An asparagine marks this site on a putative oxidoreductase from Pseudomonadota: a polar side chain midway along a largely hydrophobic strand. A 77-residue minibinder pairs its first strand with that one, lays a helix on one side of the pairing, and brings aromatic residues against a target helix on the other. Every structure here is a prediction, and every verdict on binding is computed from those structures rather than measured.

Target sequence: MHINNSVIVITGGGSGLGAATAGLLVQRGAHVVLADITEEAGSMTATRLGANARFVATDVTKEESVVALVSAAKEIGSIRGVINCAGVAPAEKIVGRERPHRLDTFARTININLIGTFNVVRLCAAAMSENEPDETGERGVIINTAFVADGR

Starting binder sequence: GIPPGQRLILDAIRIRVPDPDEEPEPSKVPIPGFIFIFALPPDVEIESVSIDADSDDFEELSDSQIELIEIIREAAA

Here is the predicted structure of the unmutated complex.
């Protein structure tokens, strides 16, 4: 893939690592689609990055929302890259002064970080499977990001 | 940058046409905490590798994956 003129979807692209990565990709001539649930952060990031950045309000846990994201990105061109930065890290203690870690908070983390990422990967991989392969046989690439505890 | 006491793990996933003389392999798709196997048409294969973002071992990565990973590293610095 040549980054210049490529279409790259970034989930969680409205803030943090996703927004910073989007900025560097736009500087290299990519067309970046910022997928984020937070409309204010996503719109502000797209405005800051300029004409090569487009915000699409996206809930990664919803099939129809990711179908719409893929459709919007395909209007720009063939999707050649996806960077998954959407996720949450709840700060709730397992045992606090009043209660253990809430099951609904954990379930929300699983729904976004696991199910949401699976949803994006499955739909973007399907779209990439329709792309013409390049000279190396590549149809597209997906990078999942995760911050994990340093256990060493 | 990367929060103290944490590492950034990258799942590098590549959708490609398999080489005609390769032995067939399962299309393994990492999603944090899991590996999925996708059933795909014969002219489509997924290959993947998971790395620490600080790794300098790129032997299993395409040029496209390396380029994106280096950009993500710069963004995380």
């Amino acid at each position: 893939m040549h980054i210049n003129n490529s279409v790259i979807v970034i989930t969680g692209g409205g803030s943090g690592l996703g927004a910073a990565t989007a900025g560097l990709l736009v500087q290299r001539g990519a067309h970046v689609v910022l997928a984020d649930i937070t409309e204010e952060a996503g719109s502000m990031t797209a405005t800051r990055l300029g004409a090569n950045a487009r915000f699409v309000a996206t809930d990664v846990t919803k099939e129809e929302s990711v179908v719409a994201l893929v459709s919007a990105a395909k209007e720009i061109g063939s999707i050649r890259g996806v960077i998954n930065c959407a996720g949450v890290a709840p700060a709730e203690k397992i045992v606090g002064r009043e209660r253990p870690h809430r099951l609904d908070t954990f379930a929300r983390t699983i729904n976004i970080n696991l199910i949401g990422t699976f949803n994006v990967v499955r739909l973007c991989a399907a779209a990439m499977s329709e792309n013409e392969p390049d000279e190396t046989g590549e149809r597209g690439v997906i990078i999942n990001t995760a911050f994990v505890a340093d256990g060493r | 940058g990367i929060p103290p006491g944490q590492r950034l793990i990258l799942d590098a996933i590549r959708i490609r046409v398999p080489d005609p003389d390769e032995e067939p392999e399962p299309s393994k798709v990492p999603i944090p905490g899991f590996i999925f196997i996708f059933a795909l048409p014969p002219d489509v294969e997924i290959e993947s590798v998971s790395i620490d973002a600080d790794s300098d071992d790129f032997e299993e990565l395409s040029d496209s994956q390396i380029e994106l990973i280096e950009i993500i590293r710069e963004a995380a610095a």

Each round modifies the running best, initially the starting binder, and is compared with it.

## Round 1: position 11

Changing binder aspartate 11 to phenylalanine is predicted to be deleterious. This first-strand position lies against the target's asparagine, Asn144, and both versions pack on it and hydrogen-bond to it backbone to backbone. The contacts therefore leave the result unexplained, though a bulky nonpolar ring may be a poor neighbor for an amide. Asp11 stays.

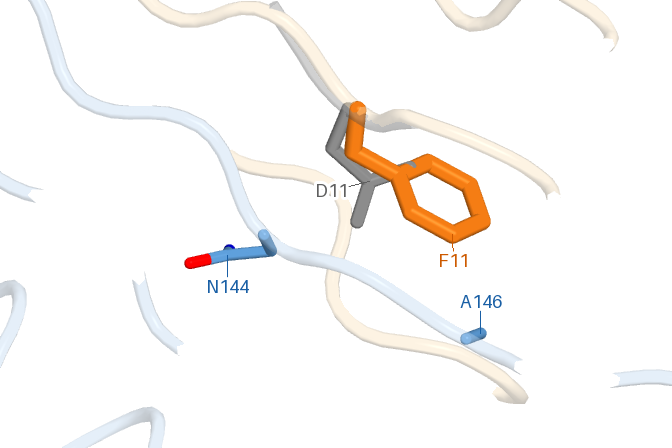
Aspartate 11 to phenylalanine near Asn144 and Ala146, with the old side chain gray, the new one orange and target residues blue. Dashes in these pictures mark polar contacts in a single prediction; only those that persist from model to model count as bonds in the text.

## Round 2: position 43

Binder aspartate 43 to serine is neutral in silico. In its loop, Asp43 forms a salt bridge and a backbone hydrogen bond with target Arg139; serine keeps only the hydrogen bond. The charge pair seems to add little, as is common where water competes for charged groups. The running best is unchanged.

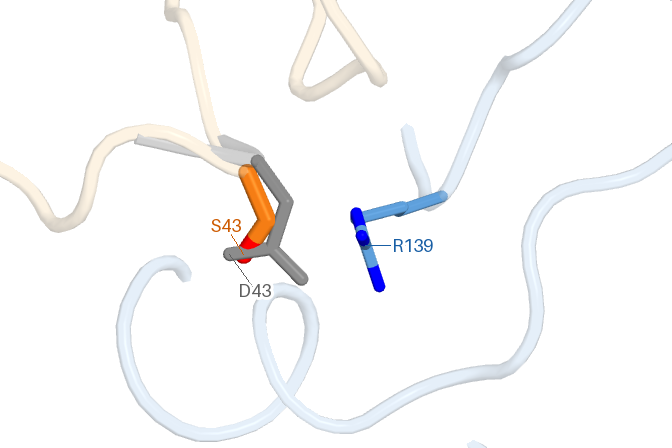
Aspartate 43 to serine beside target Arg139.

## Round 3: position 9

With binder isoleucine 9 changed to methionine, the calculation has no preference. Either residue pairs its backbone with target Ala146 and rests on Val148, suggesting that this strand position accepts a branched or a flexible hydrophobic chain. Elsewhere, binder Ile31 reaches target Val121 while binder Pro32 leaves Ala146. Ile9 is retained.

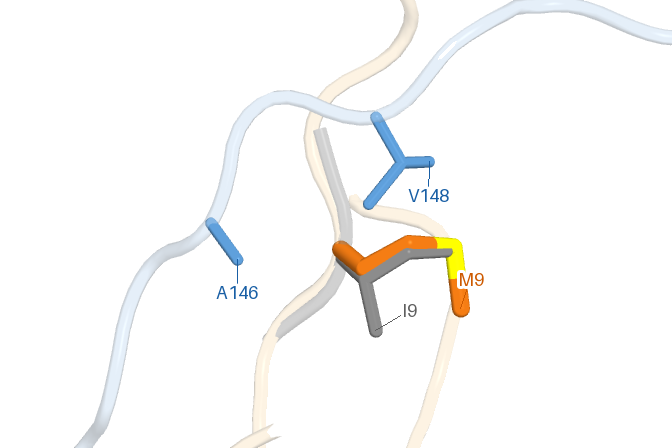
Isoleucine 9 to methionine, with target Ala146 and Val148.

## Round 4: position 72

Binder isoleucine 72 to leucine is predicted to be neutral. From the helix, isoleucine fits among target Leu17, Ile83 and Ile143, and leucine extends that reach to Thr21 and Thr145. Binder Arg7 also ends up near the like-charged target Arg152. That repulsion might offset the added packing, or the two isomers may simply serve equally well. The substitution is not adopted.

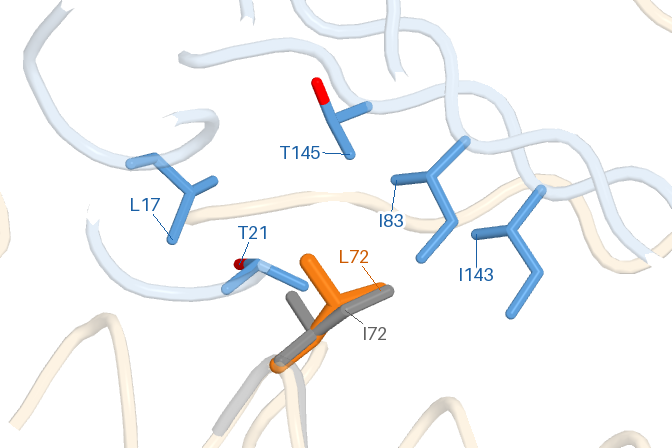
Isoleucine 72 to leucine among target Leu17, Thr21, Ile83, Ile143 and Thr145.

## Round 5: position 25

Changing binder glutamate 25 to lysine gives a better predicted binder. Neither residue makes a lasting contact with the target from this loop, so the interface offers no direct explanation. Reversing a charge on an acidic binder could alter its loop conformation or overall electrostatics. Lys25 enters the running best.

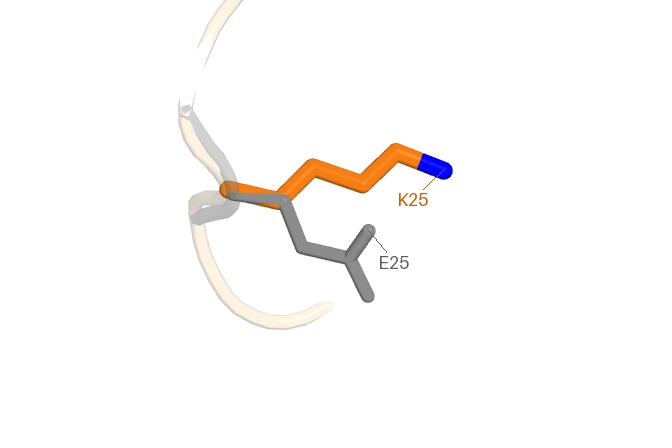
Glutamate 25 to lysine, with no target residue near enough to draw.

## Round 6: positions 10, 15 and 17

Binder leucine 10 to threonine, isoleucine 15 to tyrosine and valine 17 to serine together underperform by a wide margin in silico. On the strand, Leu10 packs against target Ile143 and Thr145, whereas threonine only grazes Asn144 and Thr145. Tyr15 preserves the backbone pairing and the contacts with target Ala125, Met128 and Ile142, but no longer packs on Arg139 or Gly140. In the following loop, Ser17 trades packing on target Pro133 for a hydrogen bond to Arg139.

Binder Leu8 also loses target Leu17, and a hydrogen bond that Asp11 makes to Asn144 in the running best disappears. Weakened hydrophobic packing is a plausible cause, but no single substitution can be blamed. All three are discarded.

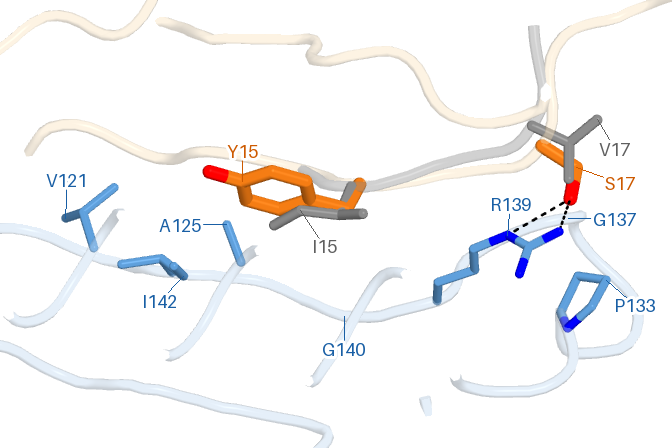
Isoleucine 15 to tyrosine and valine 17 to serine, with target residues including Ala125, Pro133, Arg139 and Ile142.

## Round 7: position 11

The predicted effect of binder aspartate 11 to glutamate is negative. Glutamate keeps the backbone pairing and packing with target Asn144 but lacks aspartate's additional hydrogen bond to it. The charge is the same, so the likely issue is geometry: in this model, the longer chain does not place its carboxylate to make the bond. Asp11 remains.

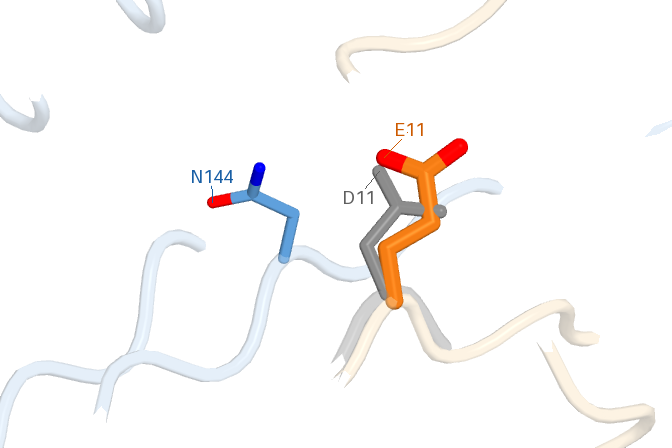
Aspartate 11 to glutamate next to target Asn144.

## Round 8: position 13

Binder isoleucine 13 to valine is disfavored by the calculation. Both strand residues pair with and pack on target Ile142, but valine is a carbon shorter and may fill the hydrophobic space less fully. The hydrogen bond from binder Asp11 to target Asn144 is lost as well, so the cost could be partly indirect. Ile13 is kept.

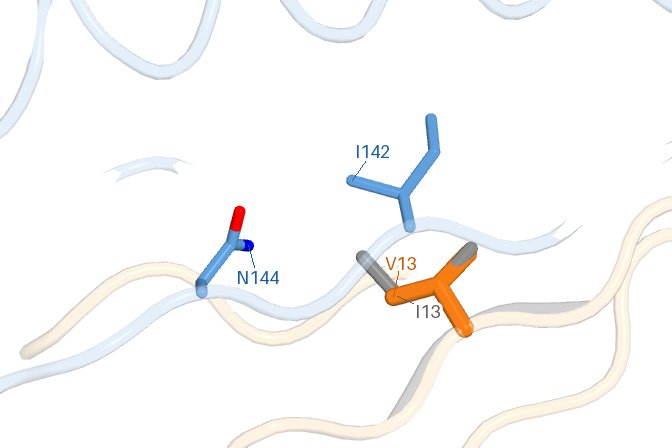
Isoleucine 13 to valine, with target Ile142 and Asn144.

## Round 9: position 32

Changing binder proline 32 to glycine outperforms the running best in silico. Proline packs on target Ala146 from a loop, while glycine merely brushes Leu114. Meanwhile, binder Ile13 and Ile31 both gain contact with target Val121. A more flexible loop may let these side chains settle against the target helix, although the Ile31 contact also appeared in round 3 without benefit. Gly32 is carried forward.

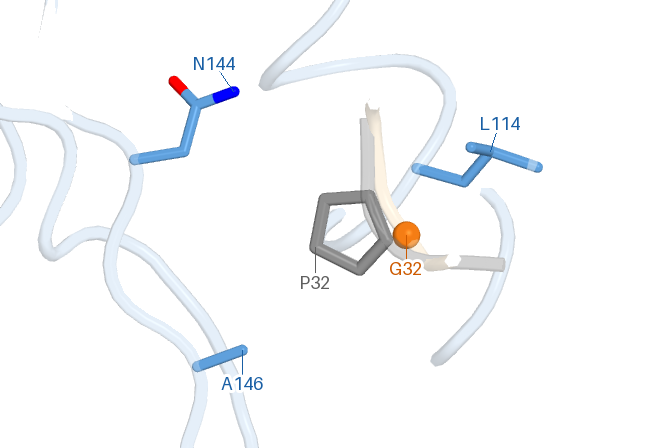
Proline 32 to glycine, with target Leu114, Asn144 and Ala146.

## Round 10: positions 8, 12 and 13

Binder leucine 8 to valine, alanine 12 to phenylalanine and isoleucine 13 to threonine yield a much poorer predicted binder. All lie on the first strand. Val8 holds on to target Phe147 but loses Leu17 and Thr145. Phe12 packs on target Ile143, which alanine hardly reaches, while Thr13 keeps its backbone pairing and gives up packing on Val121 and Ile142.

Binder Pro3 and Gln6 lose contacts too, and the extra bond between Asp11 and target Asn144 goes. The result fits round 8 in suggesting that position 13 needs hydrophobic bulk, but the three effects cannot be separated. None is kept.

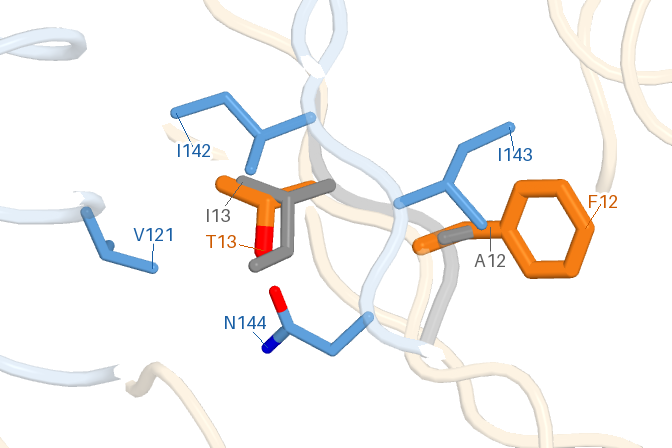
Isoleucine 13 to threonine and alanine 12 to phenylalanine, with target Val121, Ile142, Ile143 and Asn144.

## Round 11: position 59

Binder glutamate 59 to aspartate makes no appreciable difference to the prediction. This loop position has no persistent target contact in either form, and the charge is conserved, so little change would be expected. Glu59 stays.

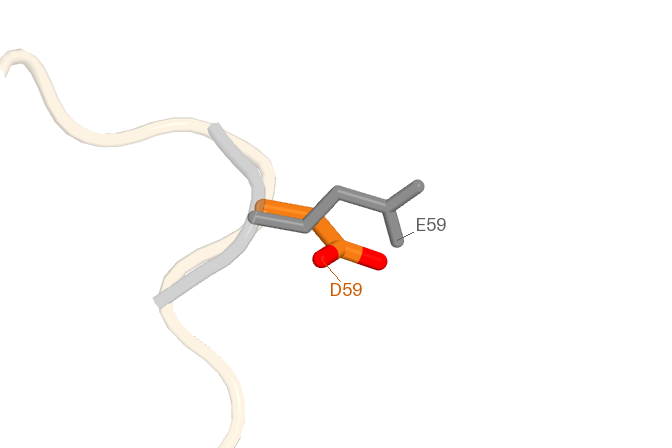
Glutamate 59 to aspartate, with no target residue within drawing range.

## Round 12: position 30

The calculation favors binder proline 30 to arginine. Both residues only skim target Asn144 from the second strand. Binder Arg14 loses its bond to the backbone of target Thr136, and binder Phe38 leaves Val121, so the contacts do not account for the gain. Replacing proline restores a backbone NH, which might suit the binder's own strand better. Arg30 joins the running best.

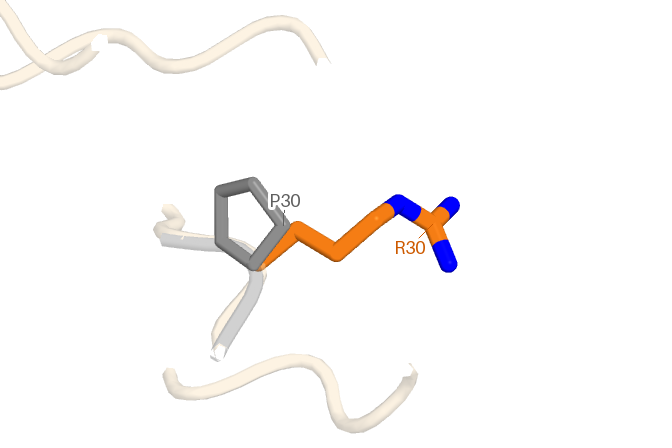
Proline 30 to arginine, with no target residue close enough to show.

## Round 13: position 11

Binder aspartate 11 to glutamate, now alongside Gly32 and Arg30, is predicted to be neutral. This time glutamate keeps the additional hydrogen bond to target Asn144, though binder Arg14 loses target Val141 and binder Ile31 loses Leu114. Comparison with round 7 suggests that glutamate can stand in for aspartate when its surroundings let that bond form. The running best still has Asp11.

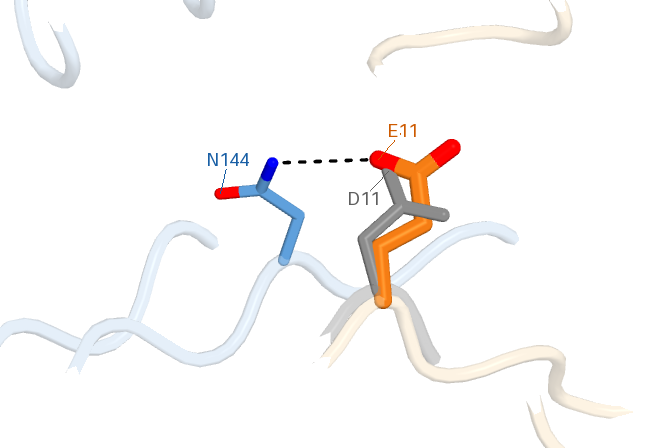
Aspartate 11 to glutamate at target Asn144.

## Round 14: positions 8, 64 and 74

Binder leucine 8 to glutamine, serine 64 to alanine and glutamate 74 to aspartate have a neutral predicted effect overall. On the strand, Gln8 loses target Leu17 and Thr145, keeps Phe147 and gains Ala146. In the helix, Ala64 still packs on target Met1 and Val141 but lacks serine's hydrogen bonds to Met1 and Glu138. The shorter Asp74 gives up packing on target Leu24 and the salt bridge to Arg28.

Binder Ile2, Leu10 and Arg14 also shed some packing. These contacts appear dispensable here, though opposing effects could be hidden in the combination. The set is not adopted.

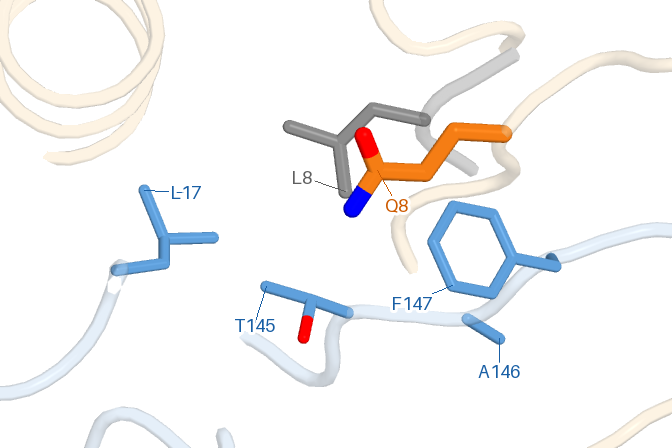
Leucine 8 to glutamine, with target Leu17, Thr145, Ala146 and Phe147.

## Round 15: position 11

In the current background, binder aspartate 11 to phenylalanine underperforms in silico. The ring packs on target Asn144 and the backbone pairing survives, but the additional hydrogen bond is gone; binder Phe38 also loses target Arg122. Together with round 1, this points to a preference for a polar partner beside the asparagine. Asp11 is retained.

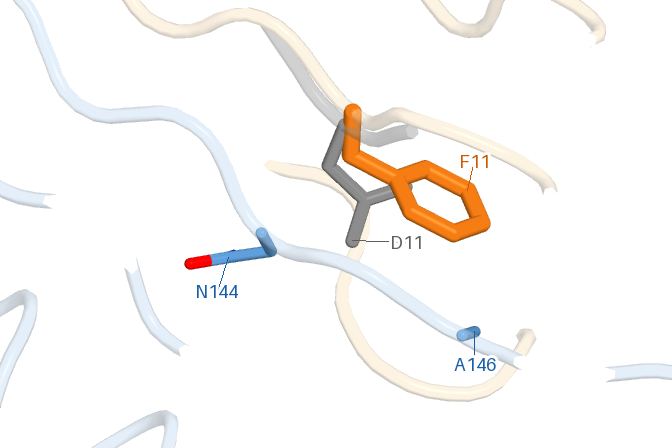
Aspartate 11 to phenylalanine beside target Asn144 and Ala146.

## Round 16: positions 11, 35 and 50

Binder aspartate 11 to glutamate, isoleucine 35 to tyrosine and serine 50 to threonine are together predicted to be beneficial. Glu11 keeps all of aspartate's interactions with target Asn144. Positions 35 and 50, on the third and fourth strands, have no stable target contact before or after, while binder Ile31 loses target Leu114 and binder Phe38 loses Arg122.

Glutamate alone was neutral in round 13, which hints at a role for the other two, perhaps through the binder's fold, since tyrosine and threonine both suit strands. Their separate contributions are unknown. All three are carried forward.

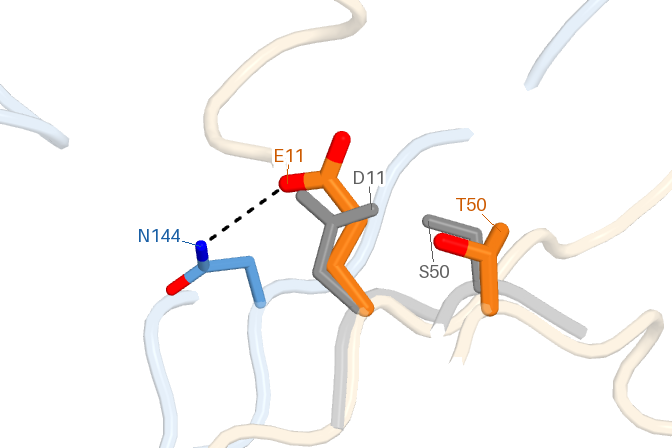
Aspartate 11 to glutamate and serine 50 to threonine, with target Asn144.

## What the target wants

The overall best design comes from round 16 and carries Glu11, Lys25, Arg30, Gly32, Tyr35 and Thr50. It is a far better predicted binder than the start, and its interface is modelled with confidence.

Final binder sequence: GIPPGQRLILEAIRIRVPDPDEEPKPSKVRIGGFYFIFALPPDVEIESVTIDADSDDFEELSDSQIELIEIIREAAA

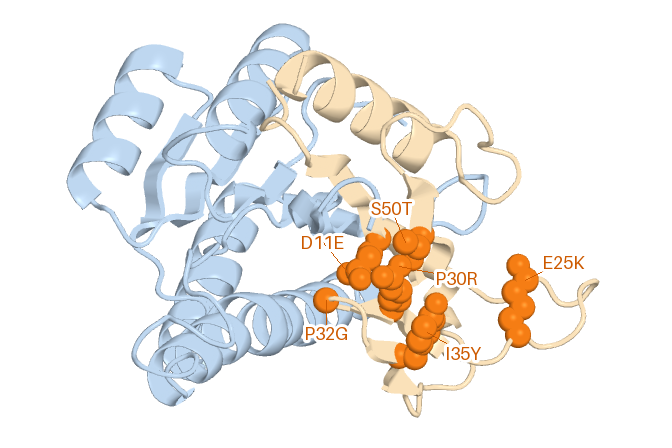
The final complex, with the target pale blue, the binder pale orange and side chains that differ from the start as orange spheres.

The predictions favor a binder strand paired along the target from Gly137 to Asp150, with hydrophobic side chains such as Leu10, Ile13 and Ile15 covering target Ile143, Ile142 and the helix bearing Val121 and Ala125. Opposite target Asn144, they favor aspartate or glutamate at position 11, placed to hydrogen-bond. Binder Ile31, Phe34, Phe36 and Phe38 cover the patch around target Leu114 and Phe118, while helix residues Leu68, Ile71 and Ile72 bury the other flank, though of these only position 72 was varied.

The calculation disfavors phenylalanine at 11, a smaller residue at 13, and combinations that remove hydrophobic packing from several first-strand positions. The salt bridges to target Arg139 and Arg28 appear expendable. Most retained substitutions make little or no target contact, so the predictions also favor tuning the supporting loops and strands, including replacing the prolines at 30 and 32, while preserving the central strand pairing.